Reading a Minibinder Interface on an ArsR-Type HTH Domain, Swap by Swap

The target was the HTH arsR-type domain-containing protein from Candidatus Daviesbacteria, and the binder was a 70-residue minibinder.

Target sequence: MKFKARCYRCFAALAAPARVQIVSLLQENARLSVLEIVKHFKLSQPTISHHLRYLEEAGILDSHKEGKRVYYHLSPICPEQECNIFE
Starting binder sequence: DNELRKELAKRFPELAKELEKIIEKKKGKAKKKAKSMLKDARIIWNGFSNSEKMQIMVLEYVEAFIKDIQ

The two are predicted to dock like this:
């Protein structure tokens, strides 16, 4: 693969123990709500939500609403090169 | 799988040493960027210790970074 500017953002986004653990959890579970994710951590829901938004802004996660709940899942494809980072 | 895990465990320290040598030759912002990349790579590597797929990804990213900065 070629290393691009996006790769720096992806790497920086993954470079926290909590964010690594969130990604690992979503590799094992196709999608989870914020509350389901929070149950796996000793961190507050606002803290987990900040990590989730950070990962989403970096393009590592996608989210969607079902009713009043927001669910997250891994983004399968890097838009700038077909990177299969989470397959 | 035990053989794959052993190979991965050898390869990351080798890449980290290679990057450290490059960092010693860099100055200014390029040095800071390479140091930051190595720090991030160690966090990610240790965080995915139970995922061979993700550890392979970390190796590929570090290899690509080294090629980019040489």
């Amino acid at each position: 693969m070629k290393f691009k500017a996006r790769c720096y953002r992806c790497f920086a986004a993954l470079a926290a123990p909590a964010r690594v653990q969130i990604v690992s959890l979503l590799q094992e579970n196709a999608r989870l709500s914020v509350l389901e994710i929070v149950k796996h951590f000793k961190l507050s829901q606002p803290t987990i939500s900040h990590h989730l938004r950070y990962l989403e802004e970096a393009g590592i996660l996608d989210s969607h609403k079902e009713g009043k709940r927001v669910y997250y899942h891994l983004s399968p494809i890097c838009p700038e090169q077909e990177c299969n980072i989470f397959e | 799988d035990n053989e794959l895990r052993k190979e991965l465990a050898k390869r990351f320290p080798e890449l980290a040493k290679e990057l450290e040598k490059i960092i010693e030759k860099k100055k200014g912002k390029a040095k800071k960027k390479a140091k930051s990349m190595l720090k991030d790579a160690r966090i990610i590597w240790n965080g995915f210790s139970n995922s061979e797929k993700m550890q392979i990804m970390v190796l590929e990213y570090v290899e690509a970074f080294i090629k980019d900065i040489q």

The binding site was mostly greasy. Target helices supplied Y8, F11, A12, L14, P17, V20, V23, S24 and Q27, while target loops supplied M1, K2, F3, A15, A16 and the tail N84, I85, F86 and E87. The starting binder met this surface with helix 2, the loop after it and helix 3. Nothing here was measured in a laboratory: the structures and the effects of every swap came from a structure prediction model, and whether any of these designs really binds is unknown.

Each variant below was built on the best design so far, called the baseline. A swap is written as old residue, position, new residue, and it always refers to the binder. Try to guess each result from the swap before reading on.

Introducing K53W into the binder sharply decreased its predicted affinity for the target. K53, in helix 3, had used its side chain to hydrogen-bond to the backbone of the target's E87 and had rested against that residue. W53 had no reliably modelled position. Tryptophan is bulky and uncharged, so the likely cost was the loss of a positive charge beside an acidic residue. The starting design remained the baseline.

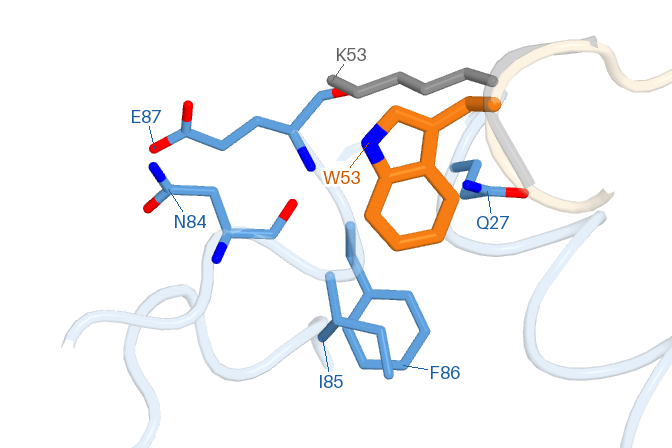
K53W in close-up, with the old side chain in gray, the new one in orange and the target's Q27, N84, I85, F86 and E87 in blue, the variant being laid onto the earlier design's pose. Dashes in these pictures mark polar contacts in a single prediction; the text counts only contacts that most of the models share.

The interaction made by the F48N variant was predicted to lose strength against the baseline. F48 sat in the loop between helices 2 and 3, against the target's V20 and V23. The model could not place N48 dependably. Asparagine is smaller and polar, and probably offered those two valines a poorer partner than a phenylalanine ring. The swap was dropped.

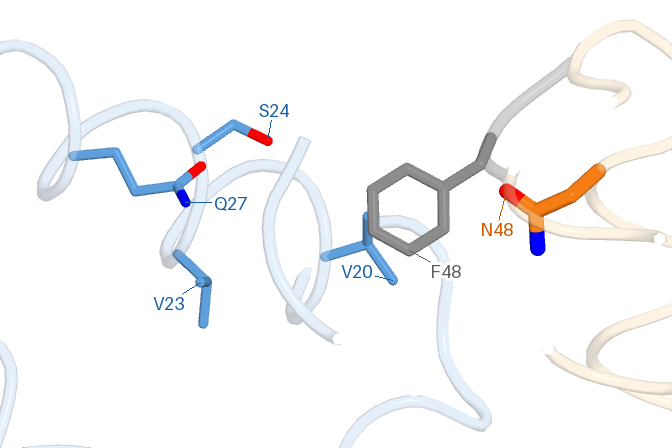
F48N beside the target's V20, V23, S24 and Q27.

F48H, M54N and Y61I, introduced together, made predicted binding much weaker. F48 had been against the target's V20 and V23, M54 against I85 and F86, and Y61 against F11, the last two from helix 3. None of the three replacements settled into a trustworthy pose. Two of the swaps put polar groups where greasy ones had been, which may have hurt, but the variant could not show how the loss was shared. In particular, it was no verdict on isoleucine at position 61. The baseline stood.

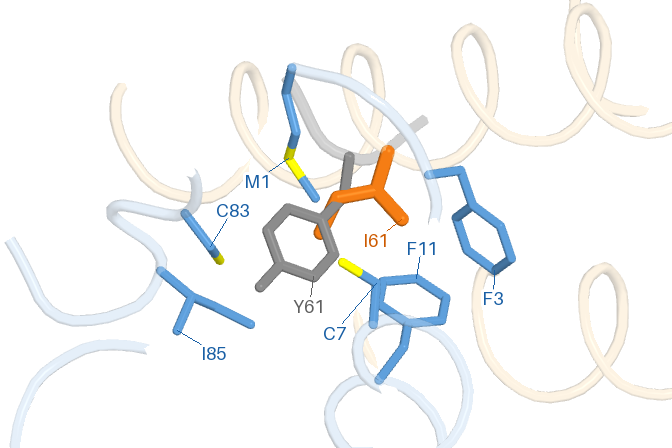
Y61I, from the three-swap variant, near the target's M1, F3, C7, F11, C83 and I85.

Introducing G47I into the binder decreased its predicted affinity for the target. G47, near the end of helix 2, had made only slight contact with the target's V20. The isoleucine had no dependable modelled position, so the contacts did not settle the cause. One plausible reading is that a branched side chain was too large for a place where glycine has none. Glycine was kept.

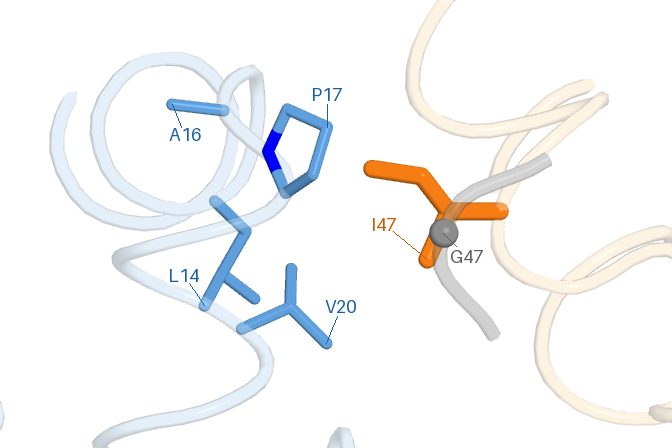
G47I next to the target's L14, A16, P17 and V20.

The interaction made by the K53I variant was predicted to lose strength against the baseline. This swap returned to the helix 3 lysine that hydrogen-bonded to the backbone of the target's E87. I53 was not confidently placed. Isoleucine is smaller than tryptophan but equally uncharged, and its side chain cannot form a hydrogen bond, so the same inference held: this spot seemed to want a positive charge. Lysine stayed in the baseline.

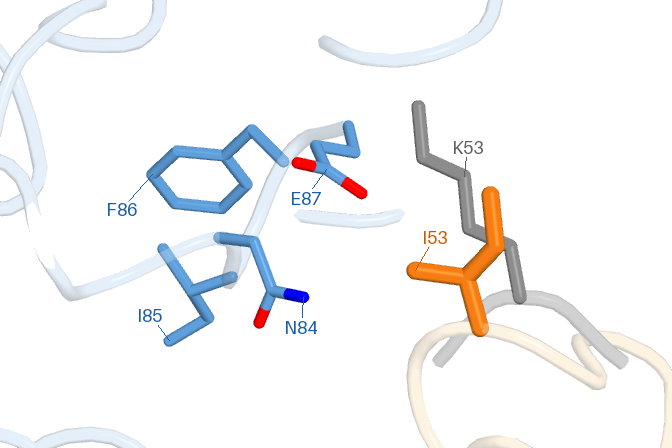
K53I by the target's tail residues N84, I85, F86 and E87.

I43K made predicted binding weaker. I43, in helix 2, had lain against the target's A15, A16 and P17, a small greasy patch. K43 could not be positioned with any confidence. Lysine carries a charge, which was probably poorly matched to a patch with no charged side chain to pair with. The swap was not carried forward.

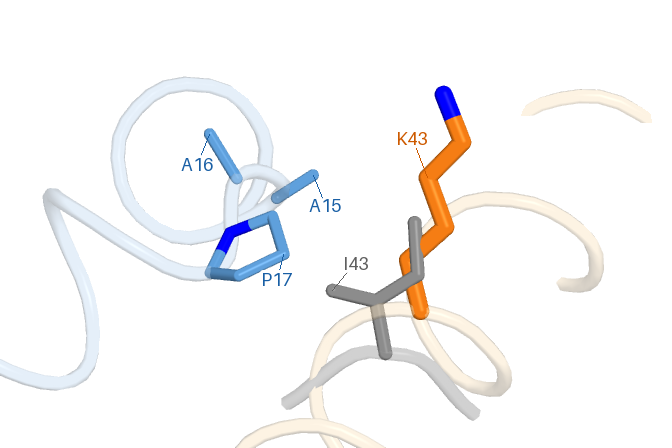
I43K facing the target's A15, A16 and P17.

Introducing I43A into the binder sharply decreased its predicted affinity for the target. The same three target residues were at stake, and again the new side chain had no reliable pose. Alanine is greasy, so polarity could not be blamed this time. It is much smaller than isoleucine, and probably covered too little of the patch. Together, the two variants suggested that position 43 needed to be both greasy and large. Isoleucine remained.

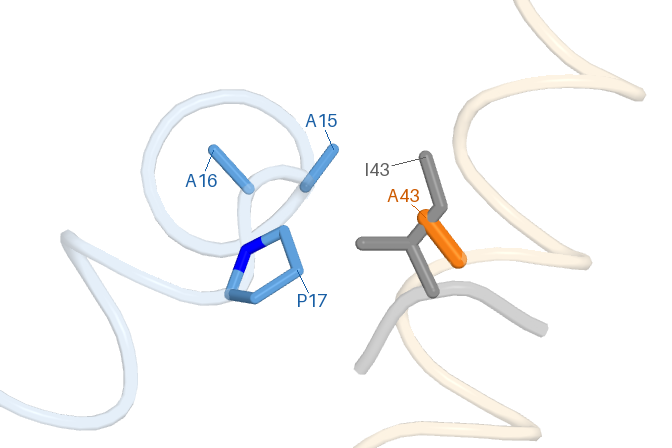
I43A at the same target patch of A15, A16 and P17.

The interaction made by the K53Q variant was predicted to lose strength against the baseline. Here the model did place the new residue: Q53 rested against the target's N84, having given up K53's hydrogen bond to the backbone of E87 and its contact with that residue. Elsewhere, the binder's M57 picked up the target's M1 and C7, which evidently did not make up the difference. Glutamine is polar but neutral, so the missing charge was again the likeliest reason. Lysine was retained.

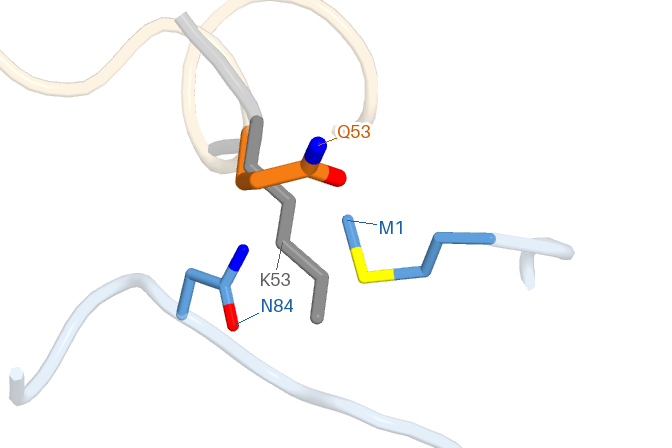
K53Q with the target's M1 and N84, the old binder being laid onto the new pose.

M57N made predicted binding stronger. M57, in helix 3, had been against the target's F11 and I85. N57 gave up F11 but stayed against I85, and its side chain gained a hydrogen bond to the backbone of I85. The binder's D68 also came to rest against the target's F3. Asparagine's polar side chain can bond to a backbone in a way methionine's cannot, which probably outweighed the lost greasy contact. M57N was carried forward into the new baseline.

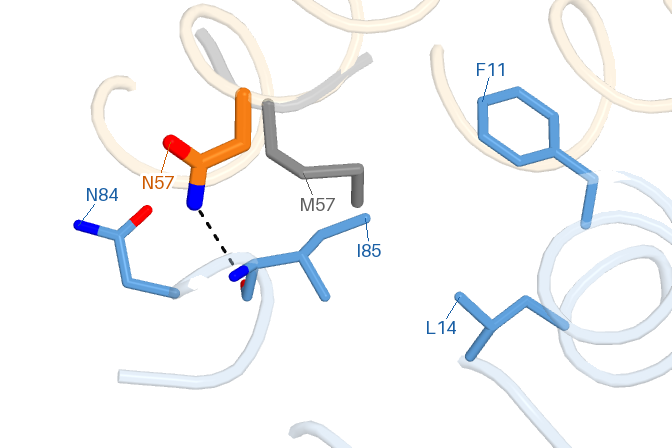
M57N around the target's F11, L14, N84 and I85.

Introducing M37R, D40N and G47P together sharply decreased the binder's predicted affinity for the target. All three sat in helix 2. M37 had been against the target's F3 and F11, D40 against F11 and A15, and G47 only lightly against V20. No new side chain had a believable position. Arginine put a charge where a greasy methionine had faced two phenylalanines, a possible contributor, but the three effects could not be separated. The baseline with N57 stood.

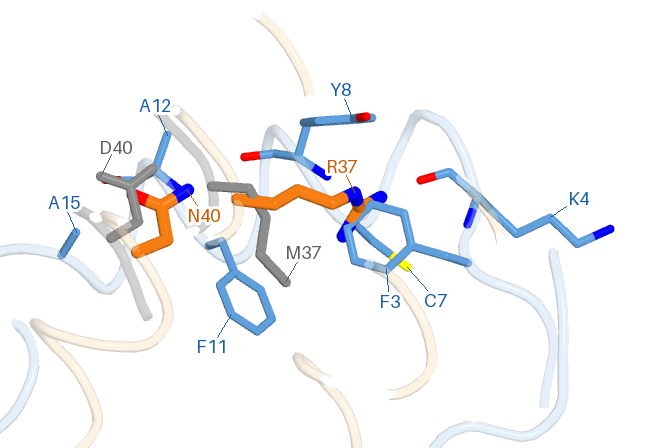
M37R and D40N over the target's F3, K4, C7, Y8, F11, A12 and A15, with the variant laid onto the earlier design's pose.

The interaction made by the variant carrying F48H, Y61R and F65Y was predicted to lose a great deal of strength against the baseline. F48 had been against the target's V20; Y61 against M1, F11, C83 and I85; and F65, further along helix 3, against F3 and Y8. All three replacements lacked a reliable pose. Arginine brought a charge into a largely greasy pocket, which may have mattered, though no swap was tested alone. None was kept.

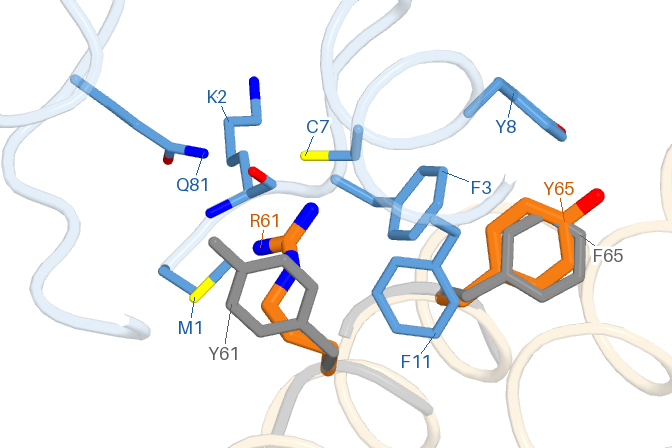
Y61R and F65Y close to the target's M1, K2, F3, C7, Y8, F11 and Q81, with the variant laid onto the earlier design's pose.

A9Q, Y61F and A64G, introduced together, made predicted binding stronger. Position 9, in helix 1, had no lasting contact with the target before or after. F61 exchanged Y61's contacts with the target's M1 and C83 for F3, C7 and Y8, while keeping F11 and I85. G64 made only light contact with M1 and F3, where A64 had rested against M1. Elsewhere, I43 gained P17 and D68 gained a hydrogen bond to Y8, while M37 and F65 both lost F3 and M54 lost I85. The greasier ring at 61 may have helped, but the gain belonged to the group. All three swaps joined the baseline.

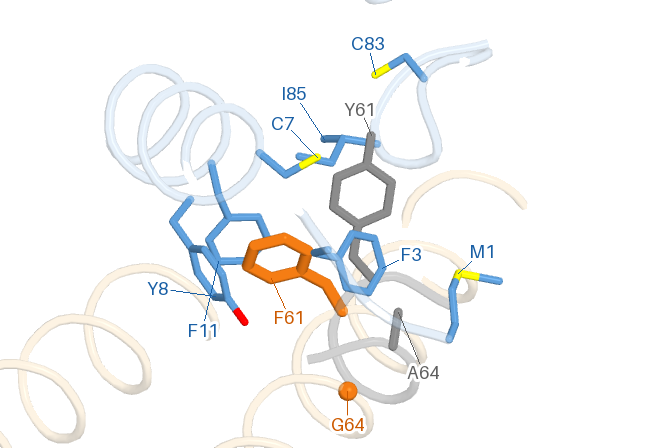
Y61F and A64G among the target's M1, F3, C7, Y8, F11, C83 and I85.

Introducing F48E into the binder sharply decreased its predicted affinity for the target. In this baseline F48 lay against the target's L14, V20 and V23. E48 had no dependable position. A negative charge was probably a poor substitute for a ring among three greasy residues, in line with the earlier result for asparagine. Phenylalanine stayed.

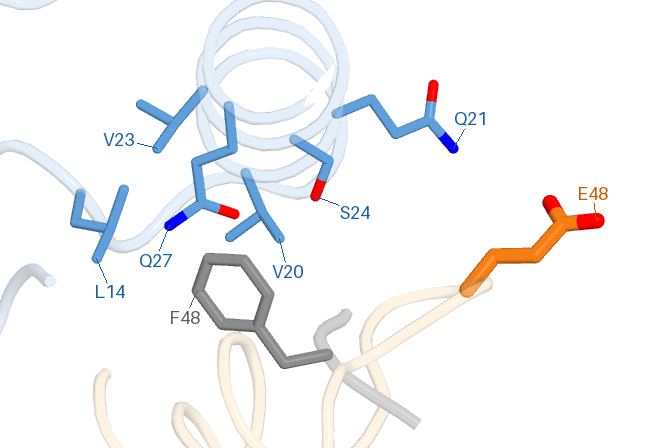
F48E by the target's L14, V20, Q21, V23, S24 and Q27, with the variant laid onto the earlier design's pose.

The interaction made by the V58I variant was predicted to gain strength over the baseline. V58, in helix 3, had rested against the target's F11, and I58 made only light contact with it. The contacts therefore did not explain the gain; if anything, they pointed the other way. Isoleucine is slightly larger and just as greasy, but how that helped was not visible. V58I was carried forward.

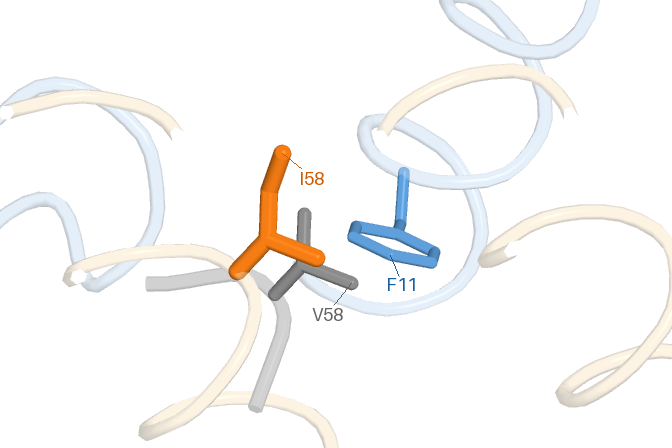
V58I beside the target's F11.

N57K made predicted binding weaker. N57 had hydrogen-bonded to the backbone of the target's I85. K57's side chain bonded to the backbone of N84 instead, and still rested against I85. Meanwhile I43 lost its contact with the target's P17, and M54 lost F86. Those lost greasy contacts were a possible reason, since the swapped residue itself kept a bond. Asparagine remained in the baseline.

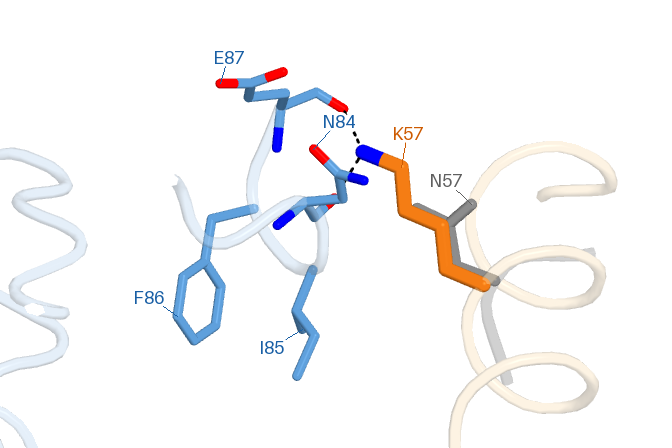
N57K at the target's N84, I85, F86 and E87.

Introducing M37Q, A41E and F61P together sharply decreased the binder's predicted affinity for the target. M37 had been against the target's Y8 and F11, A41 against F11, and F61 against F3, C7, Y8, F11 and I85. None of the new residues was placed with confidence. Proline tends to disrupt helices, and position 61 lay within helix 3, so it may have contributed, but the variant did not isolate it. The baseline was unchanged.

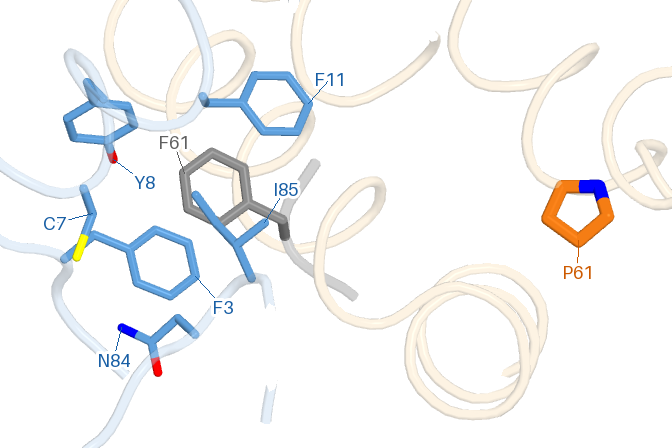
F61P near the target's F3, C7, Y8, F11, N84 and I85, with the variant laid onto the earlier design's pose.

The interaction made by the variant carrying W45F, K53R and E60N was predicted to gain strength over the baseline. Position 45 had no lasting target contact either way. K53 had by then only light contact with the target's F86 and E87, and R53 only light contact with F86. E60's slight touch on F3 became N60's slight touch on M1. Elsewhere, K33 gained Y8 and I58 gained F11, while F61 lost Y8. The direct contacts explained little, though K53R did preserve the positive charge. All three swaps were carried forward together.

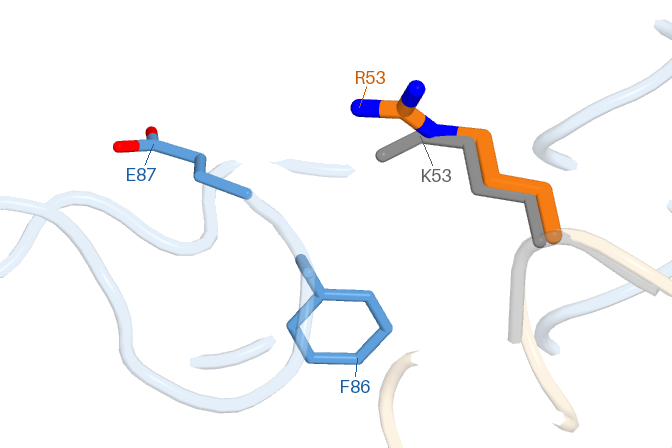
K53R alongside the target's F86 and E87.

F61I made predicted binding stronger. F61 had been against the target's F3, C7, F11, N84 and I85; I61 kept F3, F11 and I85, gave up C7 and N84, and added M1. At the same time, R53 gained contact with E87 and a side-chain hydrogen bond to its backbone, which may account for part of the gain. M37 traded F11 for F3, I43 lost P17 and F48 lost V23. The isoleucine that had once appeared in a losing group did well here on its own, and it joined the baseline.

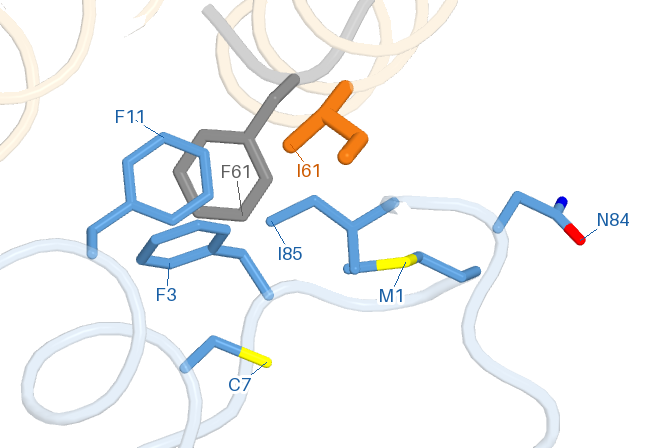
F61I around the target's M1, F3, C7, F11, N84 and I85.

Introducing K33R, F48L and F65Y together decreased the binder's predicted affinity for the target. R33 stayed against the target's Y8, L48 stayed against V20, and Y65 kept F3 and Y8 while adding a hydrogen bond to Y8. I44 gained V20, M54 gained S24 and N57 gained N84. Against this, R53 lost a hydrogen bond to the backbone of F86, and I61 lost M1. Those losses may have mattered, but the contacts did not clearly explain the result. The swaps were not adopted.

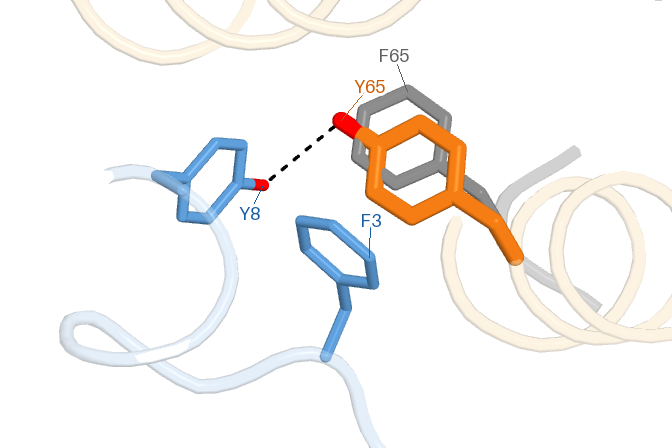
F65Y against the target's F3 and Y8.

The best design overall was therefore the one that carried A9Q, W45F, K53R, M57N, V58I, E60N, Y61I and A64G relative to the start. Its predicted binding was far stronger than that of the starting design, and its interface was modelled with confidence.

Final binder sequence: DNELRKELQKRFPELAKELEKIIEKKKGKAKKKAKSMLKDARIIFNGFSNSERMQINILNIVEGFIKDIQ

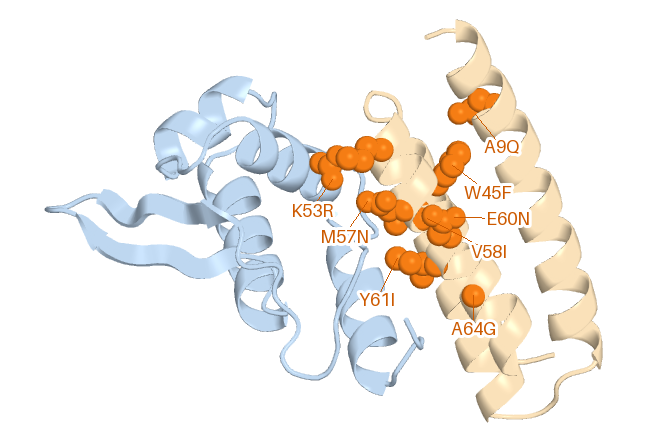
The whole final complex, with the target in pale blue, the binder in pale orange and the side chains that differ from the start as orange spheres.

What did the predictions favor against this target? First, a greasy face. Position 43 called for a large greasy side chain against A15, A16 and P17, since both lysine and alanine fared worse than isoleucine. Position 48 favored phenylalanine near V20: asparagine and glutamate each failed alone, while histidine and leucine appeared only in losing groups. Position 61, facing M1, F3, F11 and I85, favored isoleucine over phenylalanine; arginine and proline there were seen only in losing groups.

Second, polar side chains that suited the target's tail. At position 53 a positive charge near E87 was favored, as tryptophan, isoleucine and glutamine all did worse than lysine. Arginine was accepted, though only alongside two other swaps. At position 57, asparagine, bonding to the tail's backbone, was favored over both methionine and lysine.

Some lessons were less certain. Glycine at 47 was favored over isoleucine, and isoleucine at 58 over valine, without contacts that explained why. Methionine at 37 was best left alone for now, because arginine and glutamine were tried there only in losing groups. Tyrosine at 65 likewise lost only in company. Overall, the predictions favored avoiding charged or small polar side chains against the greasy patches and uncharged ones beside E87, and they warned that extra contacts alone did not guarantee stronger predicted binding.